The starting design is a nanobody set against the archaeal sugar-specific transcriptional regulator TrmB, which it meets with all three CDR loops and part of its framework.

Target sequence: MGEDRERNEGGRFEPEHTDEDVLNAVRGHEPAGTKEVADELGIARQSADYRLRRLLDEGRVSKKKVGNSLVWSTEED

Starting design: QVQLQESGGGLVQAGGSLRLSCAVSGITFSSTNFYWYRQAPGKQRELVAIISNDGGTFYADSAKGRFTISRDNTKNTVYLQMDNLKPEDTAVYYCNADTGIEEYWGQGTQVTVSS

Modelled complex:
Amino acid sequence: MGEDRERNEGGRFEPEHTDEDVLNAVRGHEPAGTKEVADELGIARQSADYRLRRLLDEGRVSKKKVGNSLVWSTEED
Amino acid sequence: QVQLQESGGGLVQAGGSLRLSCAVSGITFSSTNFYWYRQAPGKQRELVAIISNDGGTFYADSAKGRFTISRDNTKNTVYLQMDNLKPEDTAVYYCNADTGIEEYWGQGTQVTVSS
Repeated sequence: MGEDRERNEGGRFEPEHTDEDVLNAVRGHEPAGTKEVADELGIARQSADYRLRRLLDEGRVSKKKVGNSLVWSTEED
Repeated sequence: QVQLQESGGGLVQAGGSLRLSCAVSGITFSSTNFYWYRQAPGKQRELVAIISNDGGTFYADSAKGRFTISRDNTKNTVYLQMDNLKPEDTAVYYCNADTGIEEYWGQGTQVTVSS
């Protein structure tokens, strides 16, 4: 049974997460930094960046600039 | 004065390859993350690939194993190598830069894959 959870050529084990898991990570840190979401989910920063930008395109999160950083907030009830 | 200029699109047969380029000026290239998006007619824009300023990459499932994003800091250019192209890859491909302060988009380059 393979335990290799690699999902991307950027190259490390990345646990399975649903979109709701990502949204919950945003809610738990809101307004959430990309690194905070990545750290909570145990994934690379660029992996969290991808997931958050997909959700942004779907209207499920929003991003805002705070100083020199982007932060994420949920748009769902 | 920031410019992202895509090139390398065109018509290609299924199974073929294209390399897209995104020439970047007016920002500090080496500290910037870059993104390739695509949008097919009548569909939502789709994030295809990410390359961070440290060279880390990420790919959408639809691109994984077939597309390779890269960057050349000496030429201030981002690339998307697209192999084993399928008709489903037909779209306008956009280069996107996010500096953490501002977000910039190129004008797009058309990729058309015939069956």

Residues are numbered sequentially along each chain, not by an antibody scheme. Every structure and binding outcome here is a computational prediction, and none comes from an assay.

The nanobody lies across a target helix. In CDR1, Y35 hydrogen-bonds to target D49 and R53, while binder L47, I50, F58 and A60 gather around target Y50. In CDR3, D98 forms salt bridges with target R53 and K63, E103 also pairs with K63, and I101 rests against target N68 in a loop. The binder's framework R45 pairs with target D57.

## Design 1: N96W

Binder N96, in CDR3, has no steady contact with the target. Replacing it with tryptophan gives a predicted loss. The complex cannot be modelled with confidence, so there are no new contacts to explain the result, though the large ring may simply lack room. N96 stays.

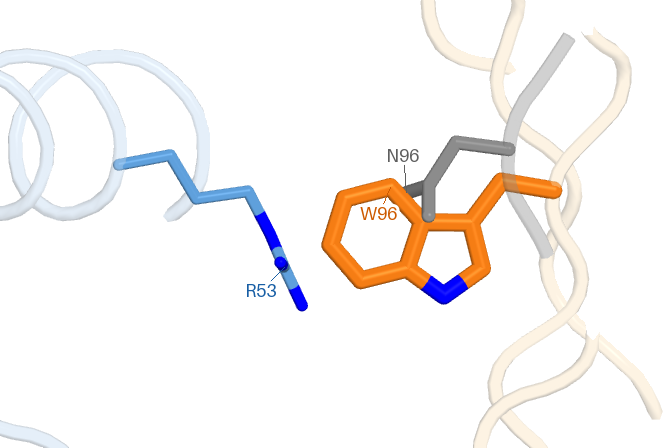
N96W near target R53, with the old side chain in gray, the new one in orange and target residues in blue. Each close-up shows one of several predicted models, with close polar atoms joined by dashes; the text goes by what most predictions agree on, which may be fewer bonds.

## Design 2: D98Y and E102W

Two CDR3 acids become aromatic: D98, which pairs with target R53 and K63, and E102, which grazes target K65. Computed binding goes down, and no reliable arrangement emerges. Losing the salt bridges of D98 is a plausible cause, although the two changes cannot be judged separately. Neither is kept.

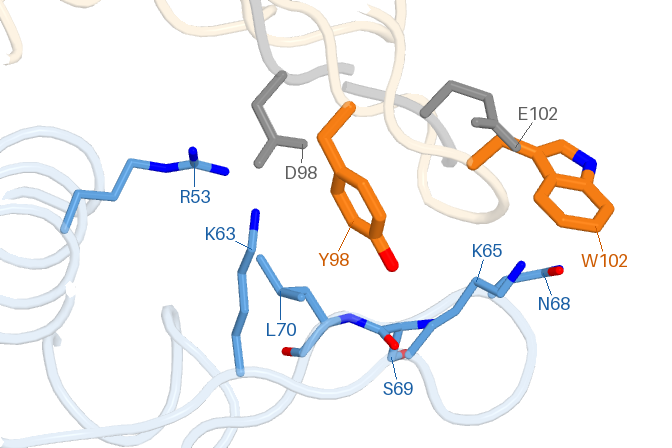
D98Y and E102W with target R53, K63, K65, N68, S69 and L70.

## Design 3: G56T

In CDR2, G56 lies just within reach of target Q46. Threonine here is predicted to be neutral. It touches Q46 as lightly as glycine does, suggesting that this edge of the interface has room for a side chain but little use for this one. The starting design remains the best so far.

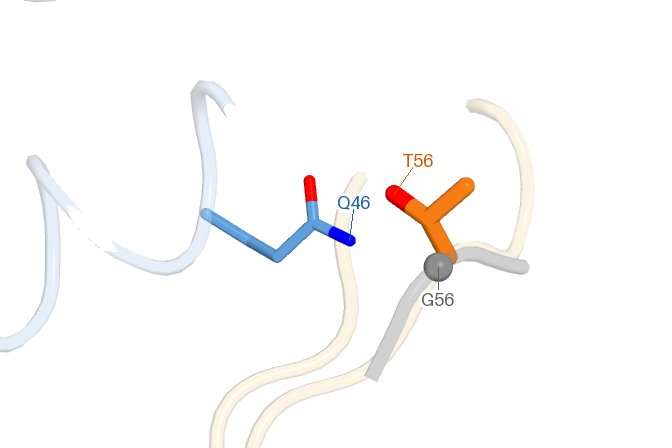
G56T beside target Q46.

## Design 4: T57D and D98W

T57 in CDR2, which brushes target N8 and Q46, becomes aspartate, while D98, the partner of target R53 and K63, becomes tryptophan. The pair is predicted to be deleterious and is dropped. The binder's placement is uncertain, but as in design 2, an aromatic ring is probably a poor substitute for an acid between two positive charges.

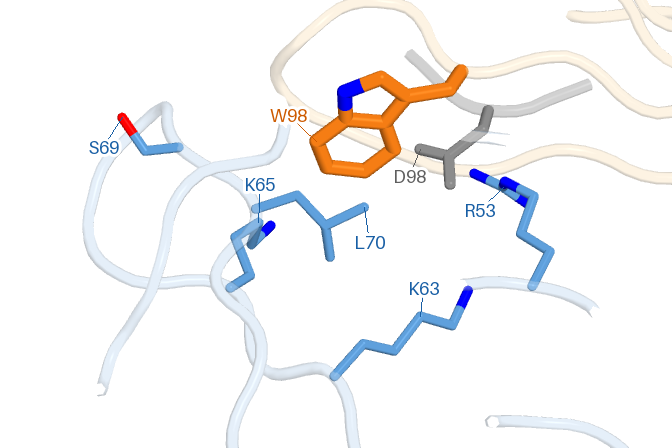
D98W with target R53, K63, K65, S69 and L70.

## Design 5: I50L and D98E

I50 in CDR2 sits against target D49 and Y50 and changes to its isomer, leucine. D98, paired with target R53 and K63, lengthens by one carbon to glutamate. Computed binding goes up, making this the best design so far.

L50 keeps both contacts and adds target Q46. E98 retains the salt bridges and reaches target L70, though it also approaches the like charge of target D49. Binder Y37 and N96 gain hydrogen bonds to target R53. A longer acid and a differently branched neighbour for the helix may seat the binder better, but neither change can be credited alone. Both carry forward.

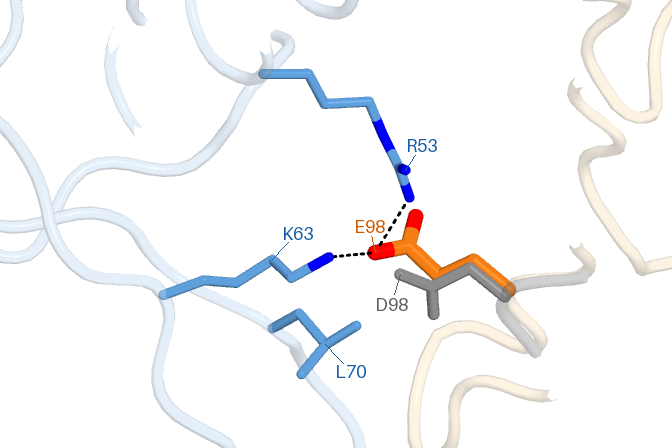
D98E with target R53, K63 and L70.

## Design 6: Y35F

Binder Y35 now hydrogen-bonds to target D49 and lies against both D49 and R53. Phenylalanine keeps the ring and removes only the hydroxyl. The result is a large predicted loss, with no dependable model of the complex. Because the change comes alone, it points to the hydroxyl, which probably gives D49 a polar partner where the binder shields it from water. Y35 is retained.

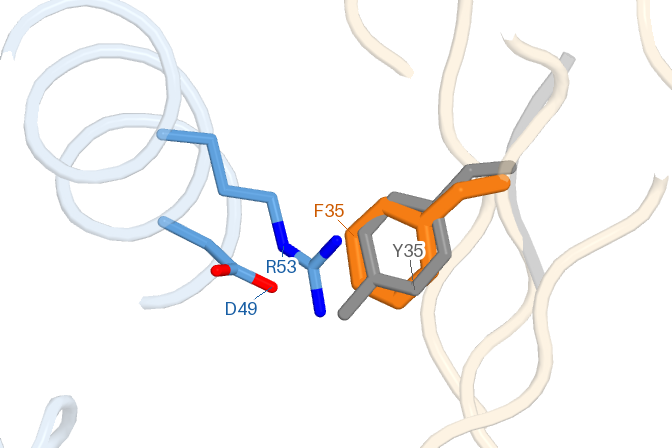
Y35F beside target D49 and R53.

## Design 7: L50M and E98A

Methionine replaces L50, which contacts target Q46, D49 and Y50, and alanine replaces E98, which bridges to target R53 and K63 and touches L70. Computed binding falls sharply, and both changes are discarded. No trustworthy structure results. Alanine cannot form salt bridges, which is the likeliest explanation, though the more flexible methionine may contribute.

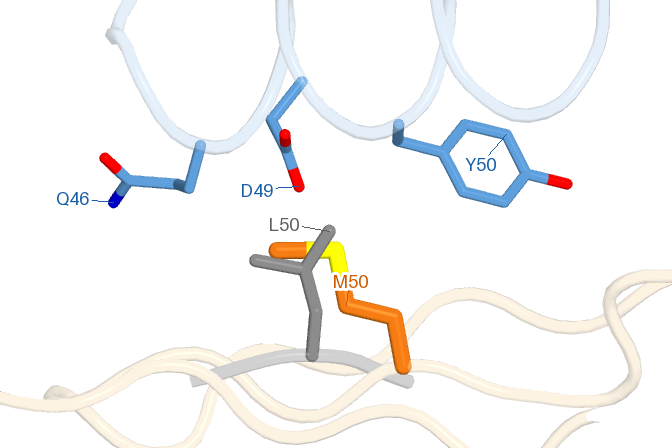
L50M with target Q46, D49 and Y50.

## Design 8: L50F and I101K

Here L50 becomes phenylalanine at its site against target Q46, D49 and Y50, and I101, which lies on target K65 and N68, becomes lysine. Together they are predicted to be strongly deleterious, and the binder cannot be placed reliably. The ring may crowd the helix, or the lysine may be repelled by K65. Design 5 remains the best so far.

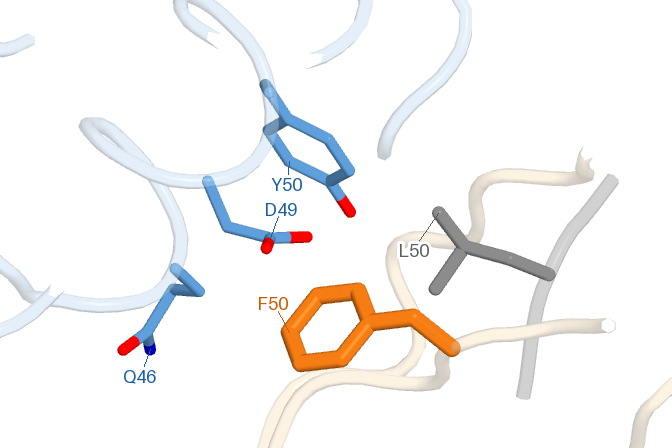
L50F with target Q46, D49 and Y50.

## Design 9: N33D and F58A

N33 in CDR1, only just touching the target's R45, becomes aspartate. F58 in CDR2, resting on target S47 and Y50, shrinks to alanine. This brings a predicted gain, and both changes enter the best design so far.

D33 forms a salt bridge with target R45, despite sitting near the negative target D49, and A58 still touches Y50. Binder E98 gains a bridge to target K65 and is no longer close to D49, while binder E102 loses its bridge to K65 and N96 its hydrogen bond to target R53. The new charge pairs plausibly drive the gain, but removing the ring may also help the binder settle.

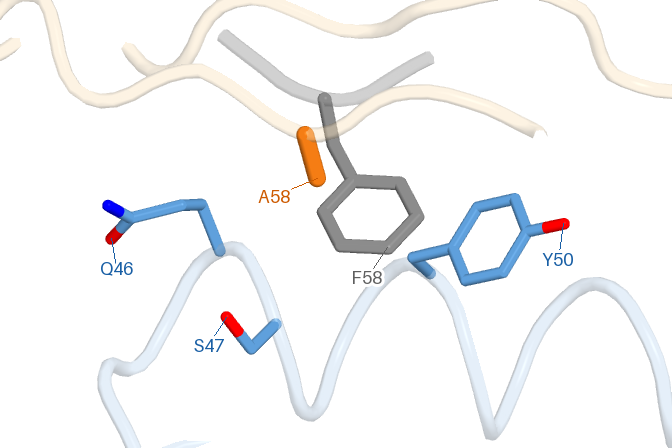
F58A with target Q46, S47 and Y50.

## Design 10: Y35H and I101T

Y35, which at this stage hydrogen-bonds to and lies against target D49 and R53, becomes histidine. I101, against target N68, becomes threonine. Computed binding is essentially unchanged, so neither is adopted.

H35 makes both hydrogen bonds and T101 still meets N68, while target K65 switches from binder E98 to E102. Set beside Y35F, this suggests that well-placed hydrogen bonding matters more at position 35 than a six-membered ring.

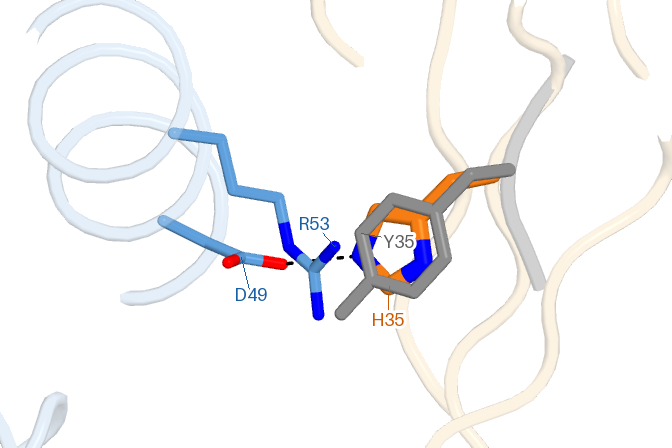
Y35H beside target D49 and R53.

## Design 11: E98K and G100L

E98, paired with target R53, K63 and K65, reverses its charge to become lysine. G100, which skims target K65, G67, N68 and S69, becomes leucine. A large predicted loss follows, with no credible bound arrangement, and design 9 stands. A lysine among three positive side chains is probably repelled, and leucine may also fit poorly against the loop.

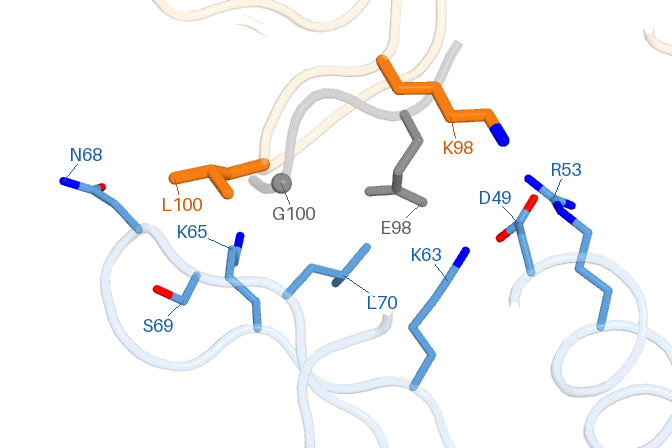
E98K and G100L with target D49, R53, K63, K65, N68, S69 and L70.

## Design 12: D33E and Y35M

D33, the partner of target R45, lengthens to glutamate, and methionine replaces Y35, which bonds to target D49 and R53. Computed binding drops steeply, so the pair is set aside. The new contacts cannot be determined. Like phenylalanine, methionine lacks a side-chain hydrogen-bond donor for D49, which could explain the loss without any help from D33E.

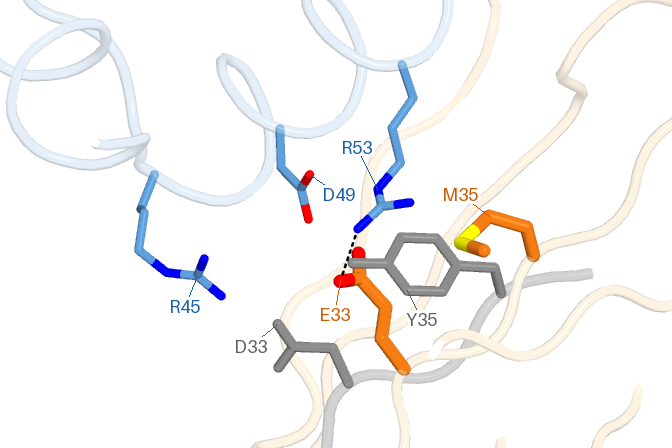
D33E and Y35M with target R45, D49 and R53.

## Design 13: T57S and I101Q

Serine replaces T57, at the fringe of target Q46, and glutamine replaces I101, next to target N68. The combination is predicted to be neutral and is not carried forward. S57 keeps the faint contact, and Q101 hydrogen-bonds to N68. A new hydrogen bond need not add anything, perhaps because here it only replaces bonds to water.

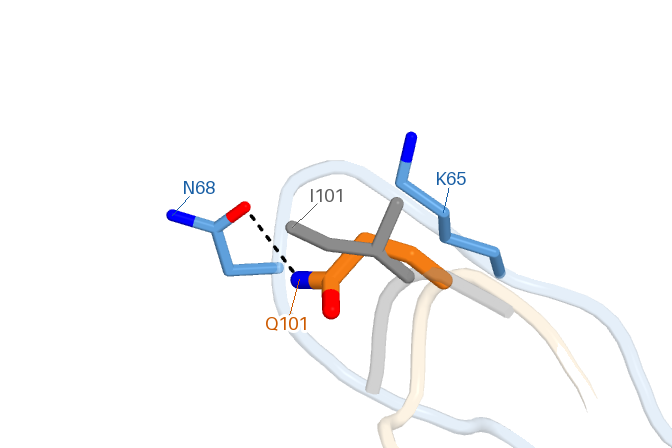
I101Q with target K65 and N68.

## Design 14: Y35R and N53K

Two positive charges are introduced: arginine for Y35, which bonds to target D49 and R53, and lysine for binder N53, a CDR2 residue that grazes target R45. The predicted loss is large, the bound structure is unresolved, and neither change stays. Although arginine could in principle pair with D49, each new side chain would lie near a target arginine, so repulsion is a reasonable guess.

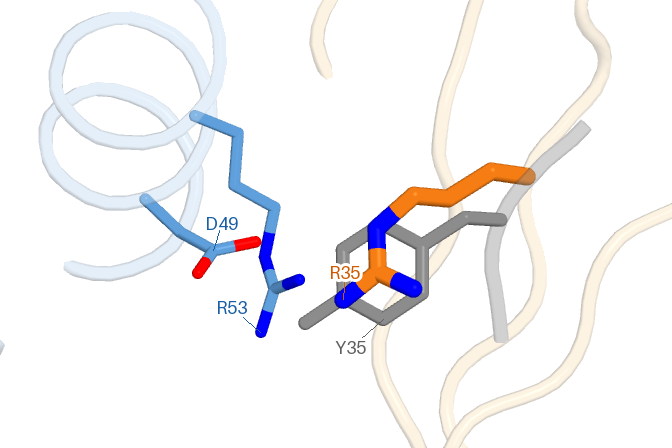
Y35R beside target D49 and R53.

## Design 15: Y35W and G100N

Tryptophan takes the place of Y35 against target D49 and R53, and asparagine that of G100, which lightly touches target K65 and the loop from G67 to S69. Computed binding goes far down, leaving design 9 the best so far. There is no reliable structure to inspect. Tryptophan can donate a hydrogen bond, but its bulk may keep it from doing so in the required place.

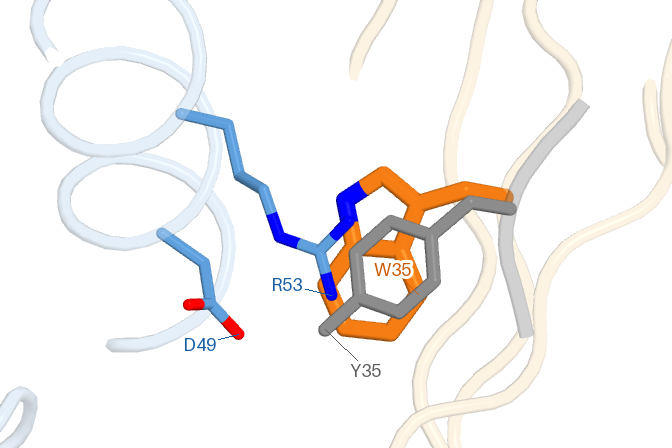
Y35W beside target D49 and R53.

## Design 16: A58Y and E98D

A58, touching target Y50, grows to tyrosine, while E98, bridging target R53, K63 and K65, returns to aspartate. This is predicted to be deleterious, and both changes are dropped.

The binder shifts. Y58 contacts target Q46, S47 and Y50, but D98 bridges only to R53 and K63, and binder E103 loses a salt bridge with R53. The shorter acid, the larger ring or both may disturb the charge network, and the wider packing evidently does not compensate.

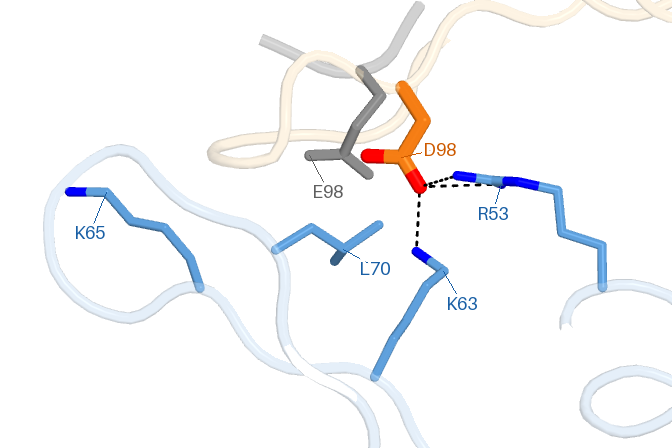
E98D with target R53, K63, K65 and L70.

## Design 17: G100N

G100, in glancing contact with target K65, G67, N68 and S69, becomes asparagine, this time alone. The change is predicted to be beneficial and is kept.

N100 lies against N68, taking over that contact from binder I101. Binder T99 gains a backbone hydrogen bond to target K65, and E98 now packs against K65 too. CDR3 seems to fit this region more closely. The result also implicates Y35W in the loss seen in design 15.

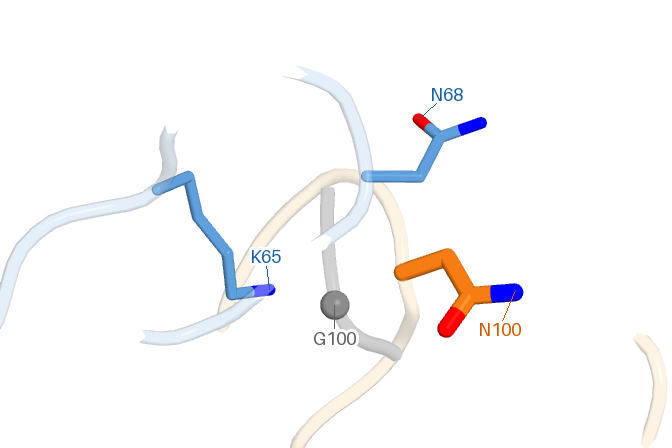
G100N with target K65 and N68.

## What the target wants from a binder

Design 17 is the best overall. It carries N33D, I50L, F58A, D98E and G100N, with a confidently modelled interface and a large predicted gain over the start.

Final design: QVQLQESGGGLVQAGGSLRLSCAVSGITFSSTDFYWYRQAPGKQRELVALISNDGGTAYADSAKGRFTISRDNTKNTVYLQMDNLKPEDTAVYYCNAETNIEEYWGQGTQVTVSS

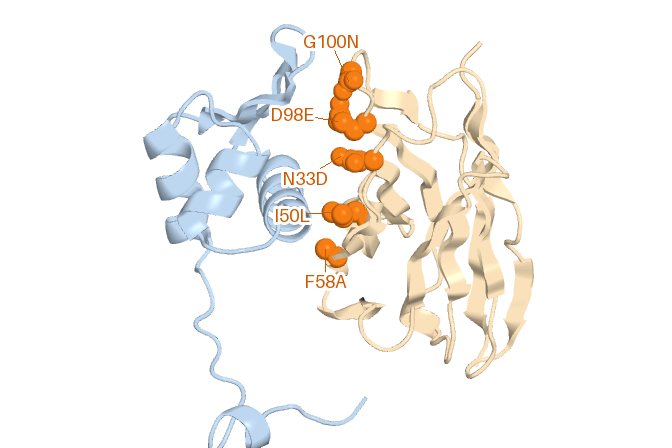
The final complex, with the target in pale blue, the binder in pale orange and the side chains that differ from the start as orange spheres.

The predictions favor acids facing this target's basic residues. Glutamate at binder position 98 reaches target R53, K63 and K65, supported by D33 against target R45 and E103 against K63. Position 35 is best served by a modestly sized ring that hydrogen-bonds to target D49 and R53: tyrosine, or apparently histidine.

Around target Y50, the favored surface is nonpolar, with leucine at binder 50 and alanine at 58, though each arrived alongside another change. Framework L47 and A60 complete that patch and binder R45 pairs with target D57, but these were never varied. Asparagine at binder 100 suits the target's N68 loop, while modest polar changes at binder 56, 57 and 101 make little computed difference.

The predictions argue against removing the hydrogen bonding at binder 35, and against tryptophan there or at 96. Less directly, since the evidence comes from paired changes, they also discourage giving up the acid at 98 or placing positive charges near the target's arginines and lysines.